A phenylalanine on a helix of the target, a DUF4817 domain-containing protein from Araneoidea, lies where two loops of the starting binder meet. The binder is a 126-residue nanobody, and both chains are numbered sequentially. Every structure and outcome here is computed, and none has been measured in an assay.

Target: MWTPQQKAQCVSWFIETKSDTQVQRNFRTNFQRDPPSRPSIRAWHTSFMSTGSVLHKSGAGRPSTSPENVERIRP

Starting nanobody: QVQLQESGGGLVAAGGSLRLSCAASGNTSHLRISGWYRQAPGKERELVASILVNGRTDYADSVKGRFTISRDNAKNTVYLAMASLKPEDTAVYYCAAGLVLDPDVDLMSSDGYVYWGQGTQVTVSS

The predicted pose of the binder on its target:
């Protein structure tokens, strides 16, 4: 089970290094735990690139455990 | 790599105002959320204000109405305007920034913050 914070950190490292194996090394150093798989890191990055594009267009949302306060994705 | 640098901290009398600045440098194109945390001596670090790239903001109840977070995209700088300061606002203030992986993110949940500044001391005297 990966926390949102751990995923965000992995995506950030992937953007910086362009290397899923370097992300794994960074994860082990930073969290002192076995890292996520390389395919998982790549999938999270792919998902972020899609979600980030939608956020630039005034937001997009699906329900999670955290409610958004007033903003809604425009249809 | 992203680097965050705070400035504007200092000593101020109760009822006074300060404006903190947080300059971001490096490859910032993936950042989607920015915020200010604070940590008083002997207390846990707490998120007090956040701002999304689309301009949406949120605040901790303890600062709502007194603090305003804003961003100048041209300068890659986030601000915290603090007014009506109280001695209980005394803390080290940290700038933070990160990603949003879930568009329904709770802006006060801390879930996306991955970059941190070094902190700037704010001291409010009575």
């Amino acid at each position: 089970m990966w926390t949102p914070q751990q995923k965000a950190q992995c995506v950030s490292w992937f953007i910086e290094t362009k290397s899923d194996t370097q992300v794994q090394r960074n994860f082990r150093t930073n969290f002192q735990r076995d890292p996520p798989s390389r395919p998982s890191i790549r999938a999270w990055h792919t998902s972020f690139m899609s979600t980030g594009s939608v956020l630039h267009k005034s937001g997009a949302g699906r329900p999670s455990t955290s409610p958004e306060n007033v903003e809604r994705i425009r249809p | 790599q992203v680097q965050l640098q705070e400035s504007g901290g200092g000593l101020v009398a109760a009822g006074g105002s300060l404006r903190l600045s947080c300059a971001a440098s490096g490859n910032t194109s993936h950042l989607r959320i920015s915020g200010w945390y604070r940590q008083a001596p002997g207390k846990e670090r707490e998120l007090v204000a956040s701002i999304l790239v689309n301009g949406r903001t949120d605040y901790a109840d303890s600062v709502k109405g007194r603090f305003t977070i804003s961003r100048d995209n041209a300068k890659n700088t986030v601000y915290l305007a603090m007014a009506s300061l109280k001695p209980e606002d005394t803390a080290v203030y940290y700038c933070a920034a990160g990603l949003v992986l879930d568009p329904d993110v709770d802006l006060m949940s801390s879930d996306g913050y991955v970059y941190w500044g070094q902190g700037t001391q704010v001291t409010v005297s009575s």

That phenylalanine, target F48, initially touches the binder's H30 and R32 in CDR1 and L99 and L101 in CDR3. Further along CDR3, D111, Y113, V114 and Y115 meet the target helix running from P4 to E16. The starting design serves as the first lead.

## Trial 1

The binder mutations L52→N, P103→R and Y115→G together have a negative predicted effect. In the starting design, L52 in CDR2 has no steady contact, P103 rests on target T51, and Y115 packs against target S12 and E16, hydrogen bonding to the latter. The variant cannot be placed confidently. Losing the rigid proline or the tyrosine ring could each be responsible.

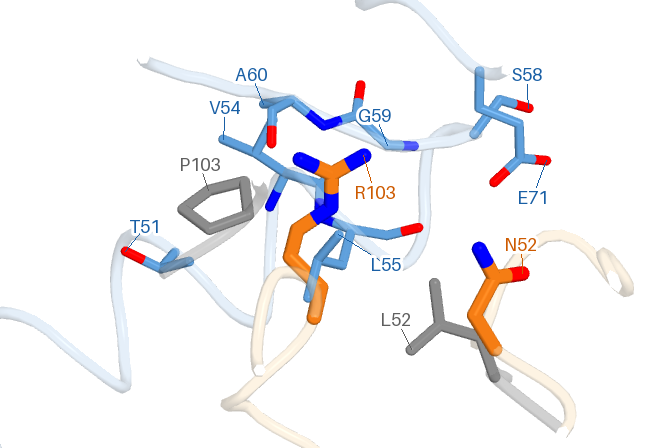
P103→R and L52→N are overlaid on the earlier pose near target T51, V54 and L55, with old side chains gray, new ones orange and target residues blue. Each close-up shows one of several predicted models, with close polar atoms joined by dashes; the description keeps to bonds found in a majority of the models.

## Trial 2

With L101→Y, D104→N, V105→R and Y113→T, all in CDR3, the nanobody is less likely to bind, by the model. Before mutation, L101 sits among target K7, A8 and F48, and Y113 hydrogen bonds to the backbone-level contact at target Q5, while D104 and V105 make little or no contact. No reliable pose emerges. Tyrosine may be too bulky for the leucine's place, though that change is not isolated.

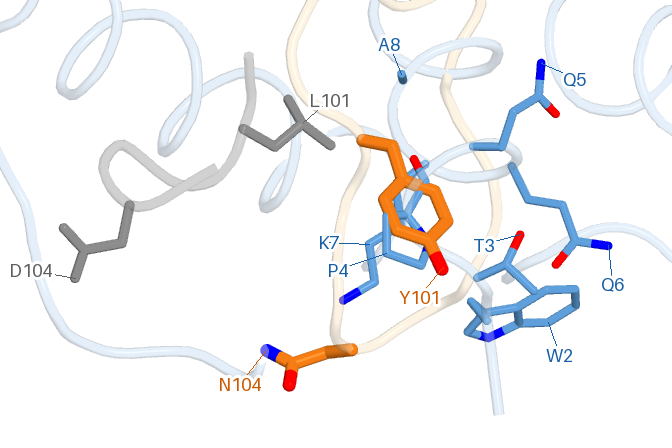
L101→Y and D104→N are overlaid on the earlier pose, with target W2 through A8.

## Trial 3

R32→H, in CDR1, is computed to be favorable. Arginine touches only target F48, whereas histidine reaches F48, T51 and L55. The pose shifts: binder L52 and N54 now meet target L55, and binder L101 trades target A8 for S47. A compact ring plausibly suits this largely nonpolar patch better than a long, charged chain. This variant becomes the current lead.

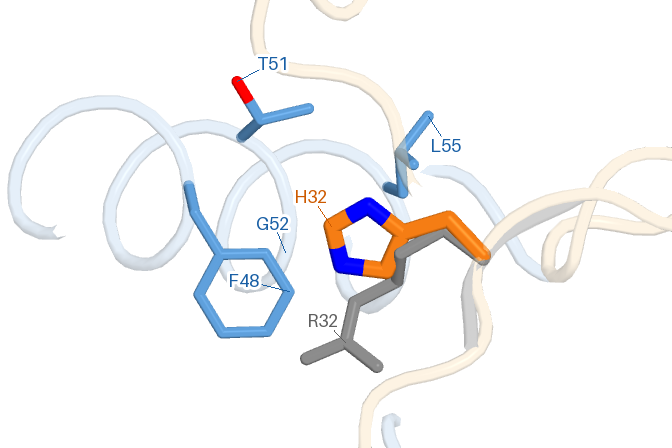
R32→H is shown with the old binder laid onto the new pose, beside target F48, T51, G52 and L55.

## Trial 4

Predicted affinity is much lower after N27→L, L99→I, S110→T and G112→K. In the current lead, L99 packs against target A8, V11, S12 and F48, while the other three residues at most graze the target. The variant has no dependable pose. Isoleucine branches closer to the backbone and may fit poorly at 99, or lysine may crowd the glycine's place near target Q5 and A8.

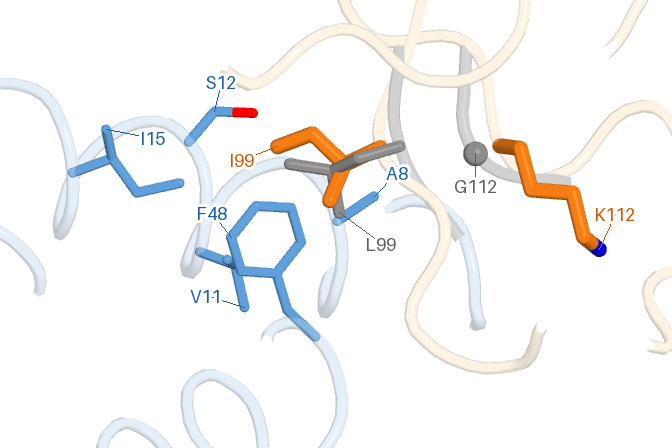
L99→I and G112→K are overlaid on the earlier pose, with target A8, V11, S12, I15 and F48.

## Trial 5

The combination H32→Q, V100→L, M108→L and D111→E is computed to be unfavorable. It removes the ring lying on target F48, T51 and L55, enlarges a valine that brushes the same residues, and lengthens the aspartate against target P4. M108 has no steady contact to lose. The ring is a plausible loss, but without a confident pose the cause remains open.

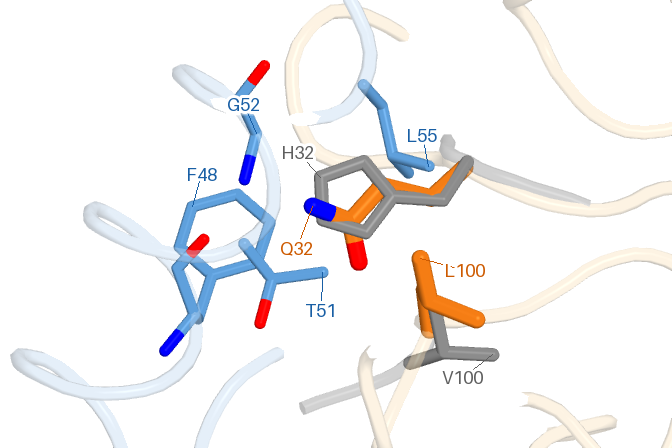
H32→Q and V100→L are overlaid on the earlier pose, near target F48, T51, G52 and L55.

## Trial 6

N54→A, in CDR2, lowers predicted affinity. The asparagine packs on target L55 and hydrogen bonds to target S58, and the alanine variant cannot be docked with confidence. A methyl group offers less reach and no side-chain hydrogen bond, either of which could account for the decline.

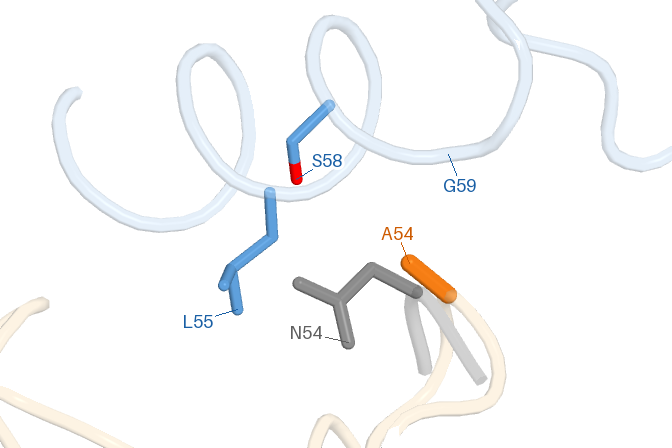
N54→A is overlaid on the earlier pose, beside target L55, S58 and G59.

## Trial 7

For N27→K, H32→F, S110→D and V114→I together, the predicted effect is positive. F32 keeps the histidine's contacts and adds target G52 and H56, as suits a larger ring. I114 covers target A8 and Q9 as valine does, K27 only skims target I15 and E16, and D110 makes no steady contact. Binder Y115 gains a hydrogen bond to target S12, while binder L101 leaves target S47. No single mutation can be credited, and all four pass into the current lead.

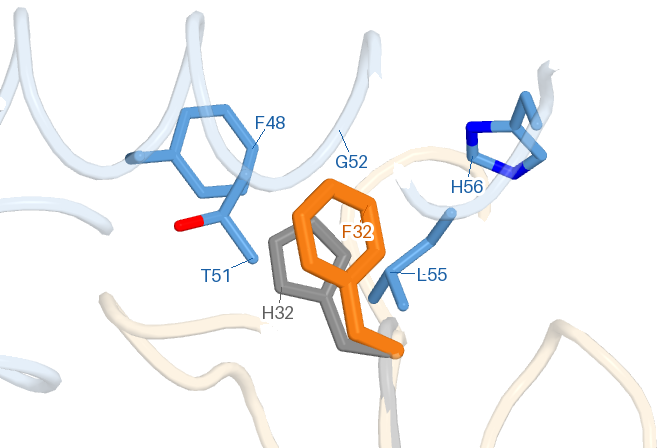
H32→F is shown with the old binder laid onto the new pose, against target F48, T51, G52, L55 and H56.

## Trial 8

V100→L, L101→F, P103→G and I114→V make binding much less likely, by the model. In the current lead, L101 nestles against target K7, W44 and F48 and makes a backbone hydrogen bond to target T51, and P103 covers target T51, V54 and L55. The variant's placement is uncertain. Since V100 is peripheral and earlier leads accommodate V114, a crowded ring at 101 or a loosened loop at 103 seems the likelier cause.

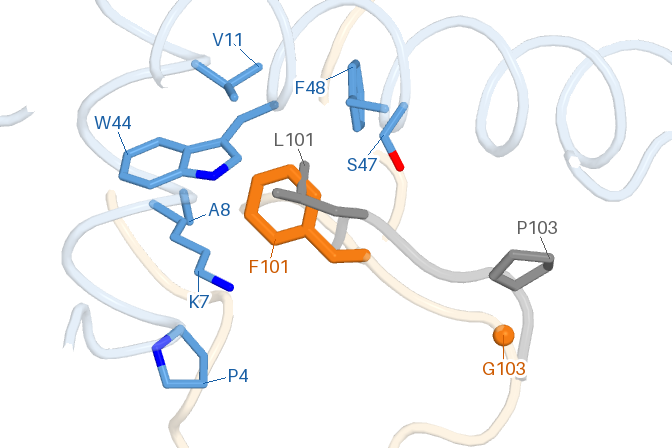
L101→F and P103→G are shown with target residues including K7, W44 and F48.

## Trial 9

The predicted effect of D104→G, D111→E, G112→Y and Y115→K is strongly negative. Position 104 stays clear of the target, E111 keeps target P4 and adds a backbone hydrogen bond to Q5, and Y112 only grazes target A8. K115 loses the tyrosine's hydrogen bond to target S12. Farther away, binder F32 loses target T51 and L55, and binder N54 loses L55, suggesting that changes in CDR3 can unseat the other loops.

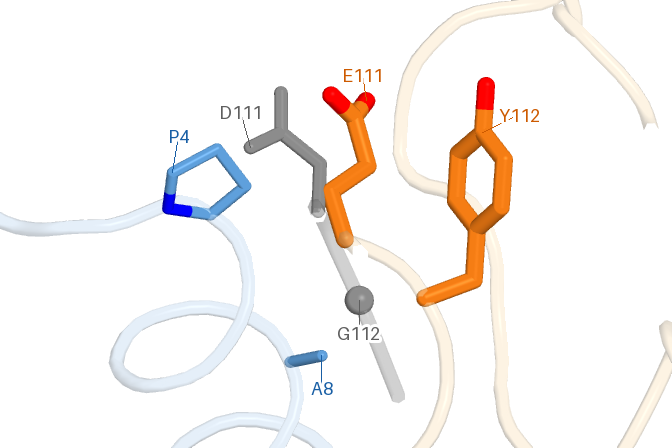
D111→E and G112→Y are shown near target P4 and A8.

## Trial 10

G112→P alone gives lower predicted affinity. Glycine lightly touches target P4, Q5 and A8, whereas proline makes no steady contact here. Binder V100 gains target T51, but binder F32 loses it, binder L99 loses target A8, and binder L101 loses target F48. In this design, the stiffer backbone appears to disturb packing elsewhere.

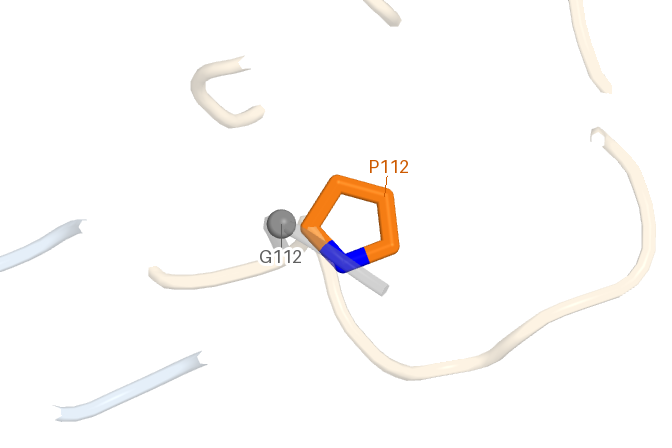
G112→P is shown with the old binder laid onto the new pose, with no target residue close enough to draw.

## Trial 11

K27→N leaves predicted affinity essentially unchanged. Lysine only brushes target I15 and E16, and asparagine has no steady contact, so the positive charge near E16 seems to contribute little. The current lead keeps K27.

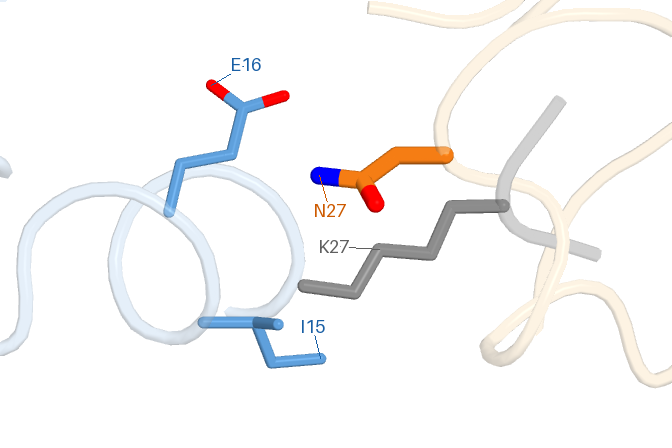
K27→N is shown near target I15 and E16.

## Trial 12

I114→Q is computed to be highly unfavorable. Isoleucine lies against target A8 and Q9, and the glutamine variant yields no trustworthy pose. Valine also packs here, which suggests that this helix face prefers a branched, nonpolar side chain to a flexible amide.

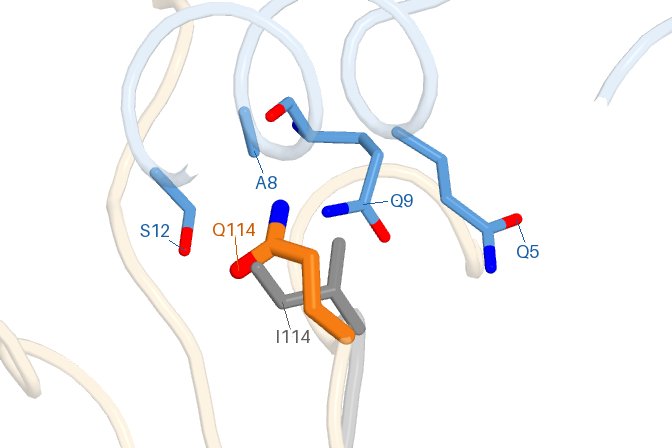
I114→Q is overlaid on the earlier pose, with target Q5, A8, Q9 and S12.

## Trial 13

With H30→S in CDR1, predicted affinity falls sharply. The histidine spans target S12, I15 and F48, bridging two helices, and without it the model finds no convincing pose. Serine is probably too short to fill that space.

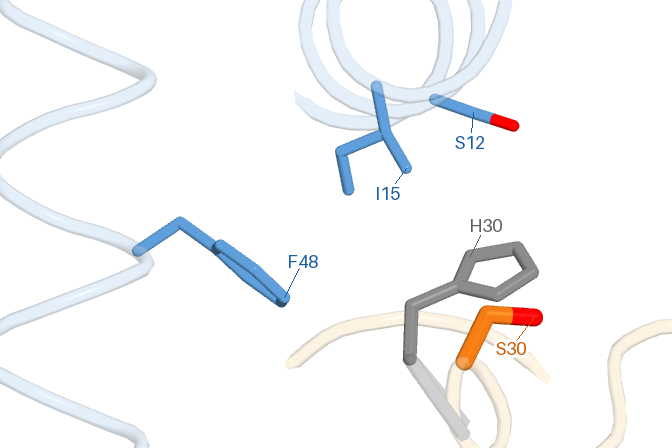
H30→S is overlaid on the earlier pose, beside target S12, I15 and F48.

## Trial 14

G112→L has a negative predicted effect. Leucine gives up the glycine's light contacts and forms no steady ones. Binder V100 gains target T51, but binder F32, L101 and P103 lose target T51, K7 and L55, respectively. The added bulk seems to shift the loop without supplying new packing.

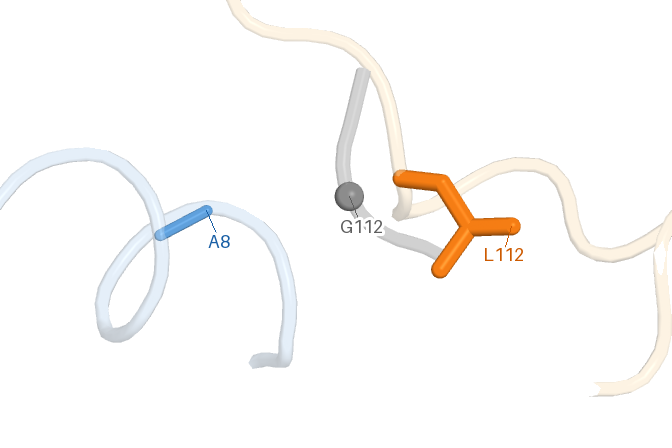
G112→L is shown near target A8.

## Trial 15

A variant carrying L101→W, D111→N and G112→K is far less likely to bind, by the model. It puts a large ring where leucine meets target K7, W44 and F48, removes the charge beside target P4, and adds a long chain at 112. No credible pose results. Every aromatic tried at 101 accompanies a predicted decline, though always alongside other mutations.

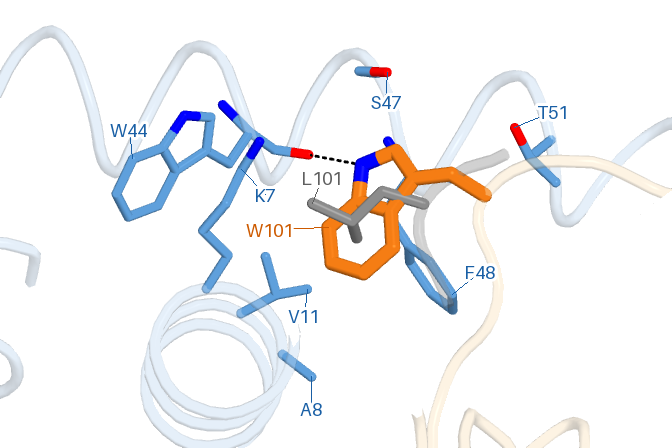
L101→W is shown with target residues including K7, V11, W44 and F48.

## Trial 16

Together, F32→H, D110→S and G112→P raise predicted affinity. H32 retains target F48, T51 and L55 while giving up G52 and H56. S110 now grazes target P4, and P112 preserves the glycine's light touch on target P4, Q5 and A8. Binder D111 exchanges packing on P4 for a backbone hydrogen bond with Q5. Proline alone is computed to be unfavorable in trial 10, so its effect may depend on position 32 or 110, and the contacts do not fully explain the gain. All three mutations are kept.

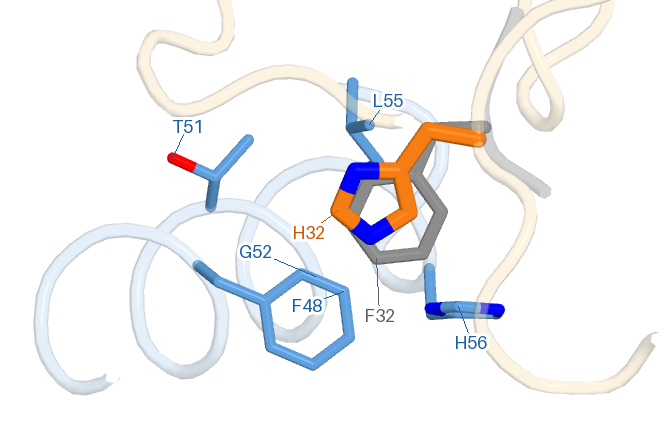
F32→H is shown against target F48, T51, G52, L55 and H56.

## The final design

The trial 16 variant is the best overall. It differs from the start by N27→K, R32→H, G112→P and V114→I. It is computed to be far more favorable than the starting design, although confidence in its interface is only moderate.

Final nanobody: QVQLQESGGGLVAAGGSLRLSCAASGKTSHLHISGWYRQAPGKERELVASILVNGRTDYADSVKGRFTISRDNAKNTVYLAMASLKPEDTAVYYCAAGLVLDPDVDLMSSDPYIYWGQGTQVTVSS

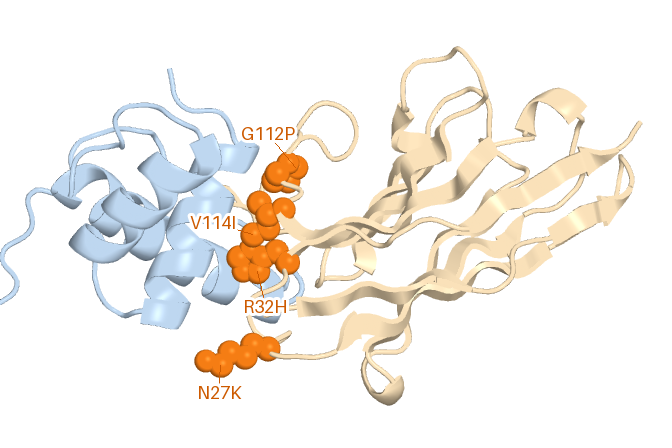
The whole final complex is shown with the target pale blue, the binder pale orange and side chains that differ from the start as orange spheres.

## What the target wants

The predictions favor enclosing target F48 with rings at binder positions 30 and 32 and leucines at 99 and 101. Histidine at 30 also reaches target I15. At 32, histidine is preferred to arginine, and phenylalanine also fits. Binder P103 and the CDR2 residues L52, V53 and N54 cover target L55. Along the target's first helix, the favored arrangement is a branched, nonpolar residue at 114 over A8 and Q9, a backbone hydrogen bond from binder D111 to Q5, and a hydrogen bond from binder Y115 to S12.

Single mutations argue against shrinking binder H30 or N54, placing glutamine at 114, or putting leucine at 112, where proline is favorable only in combination. Evidence from grouped mutations also cautions against aromatics at 101 and against replacing L99, P103 or Y115. Position 27 accepts lysine or asparagine with little predicted difference.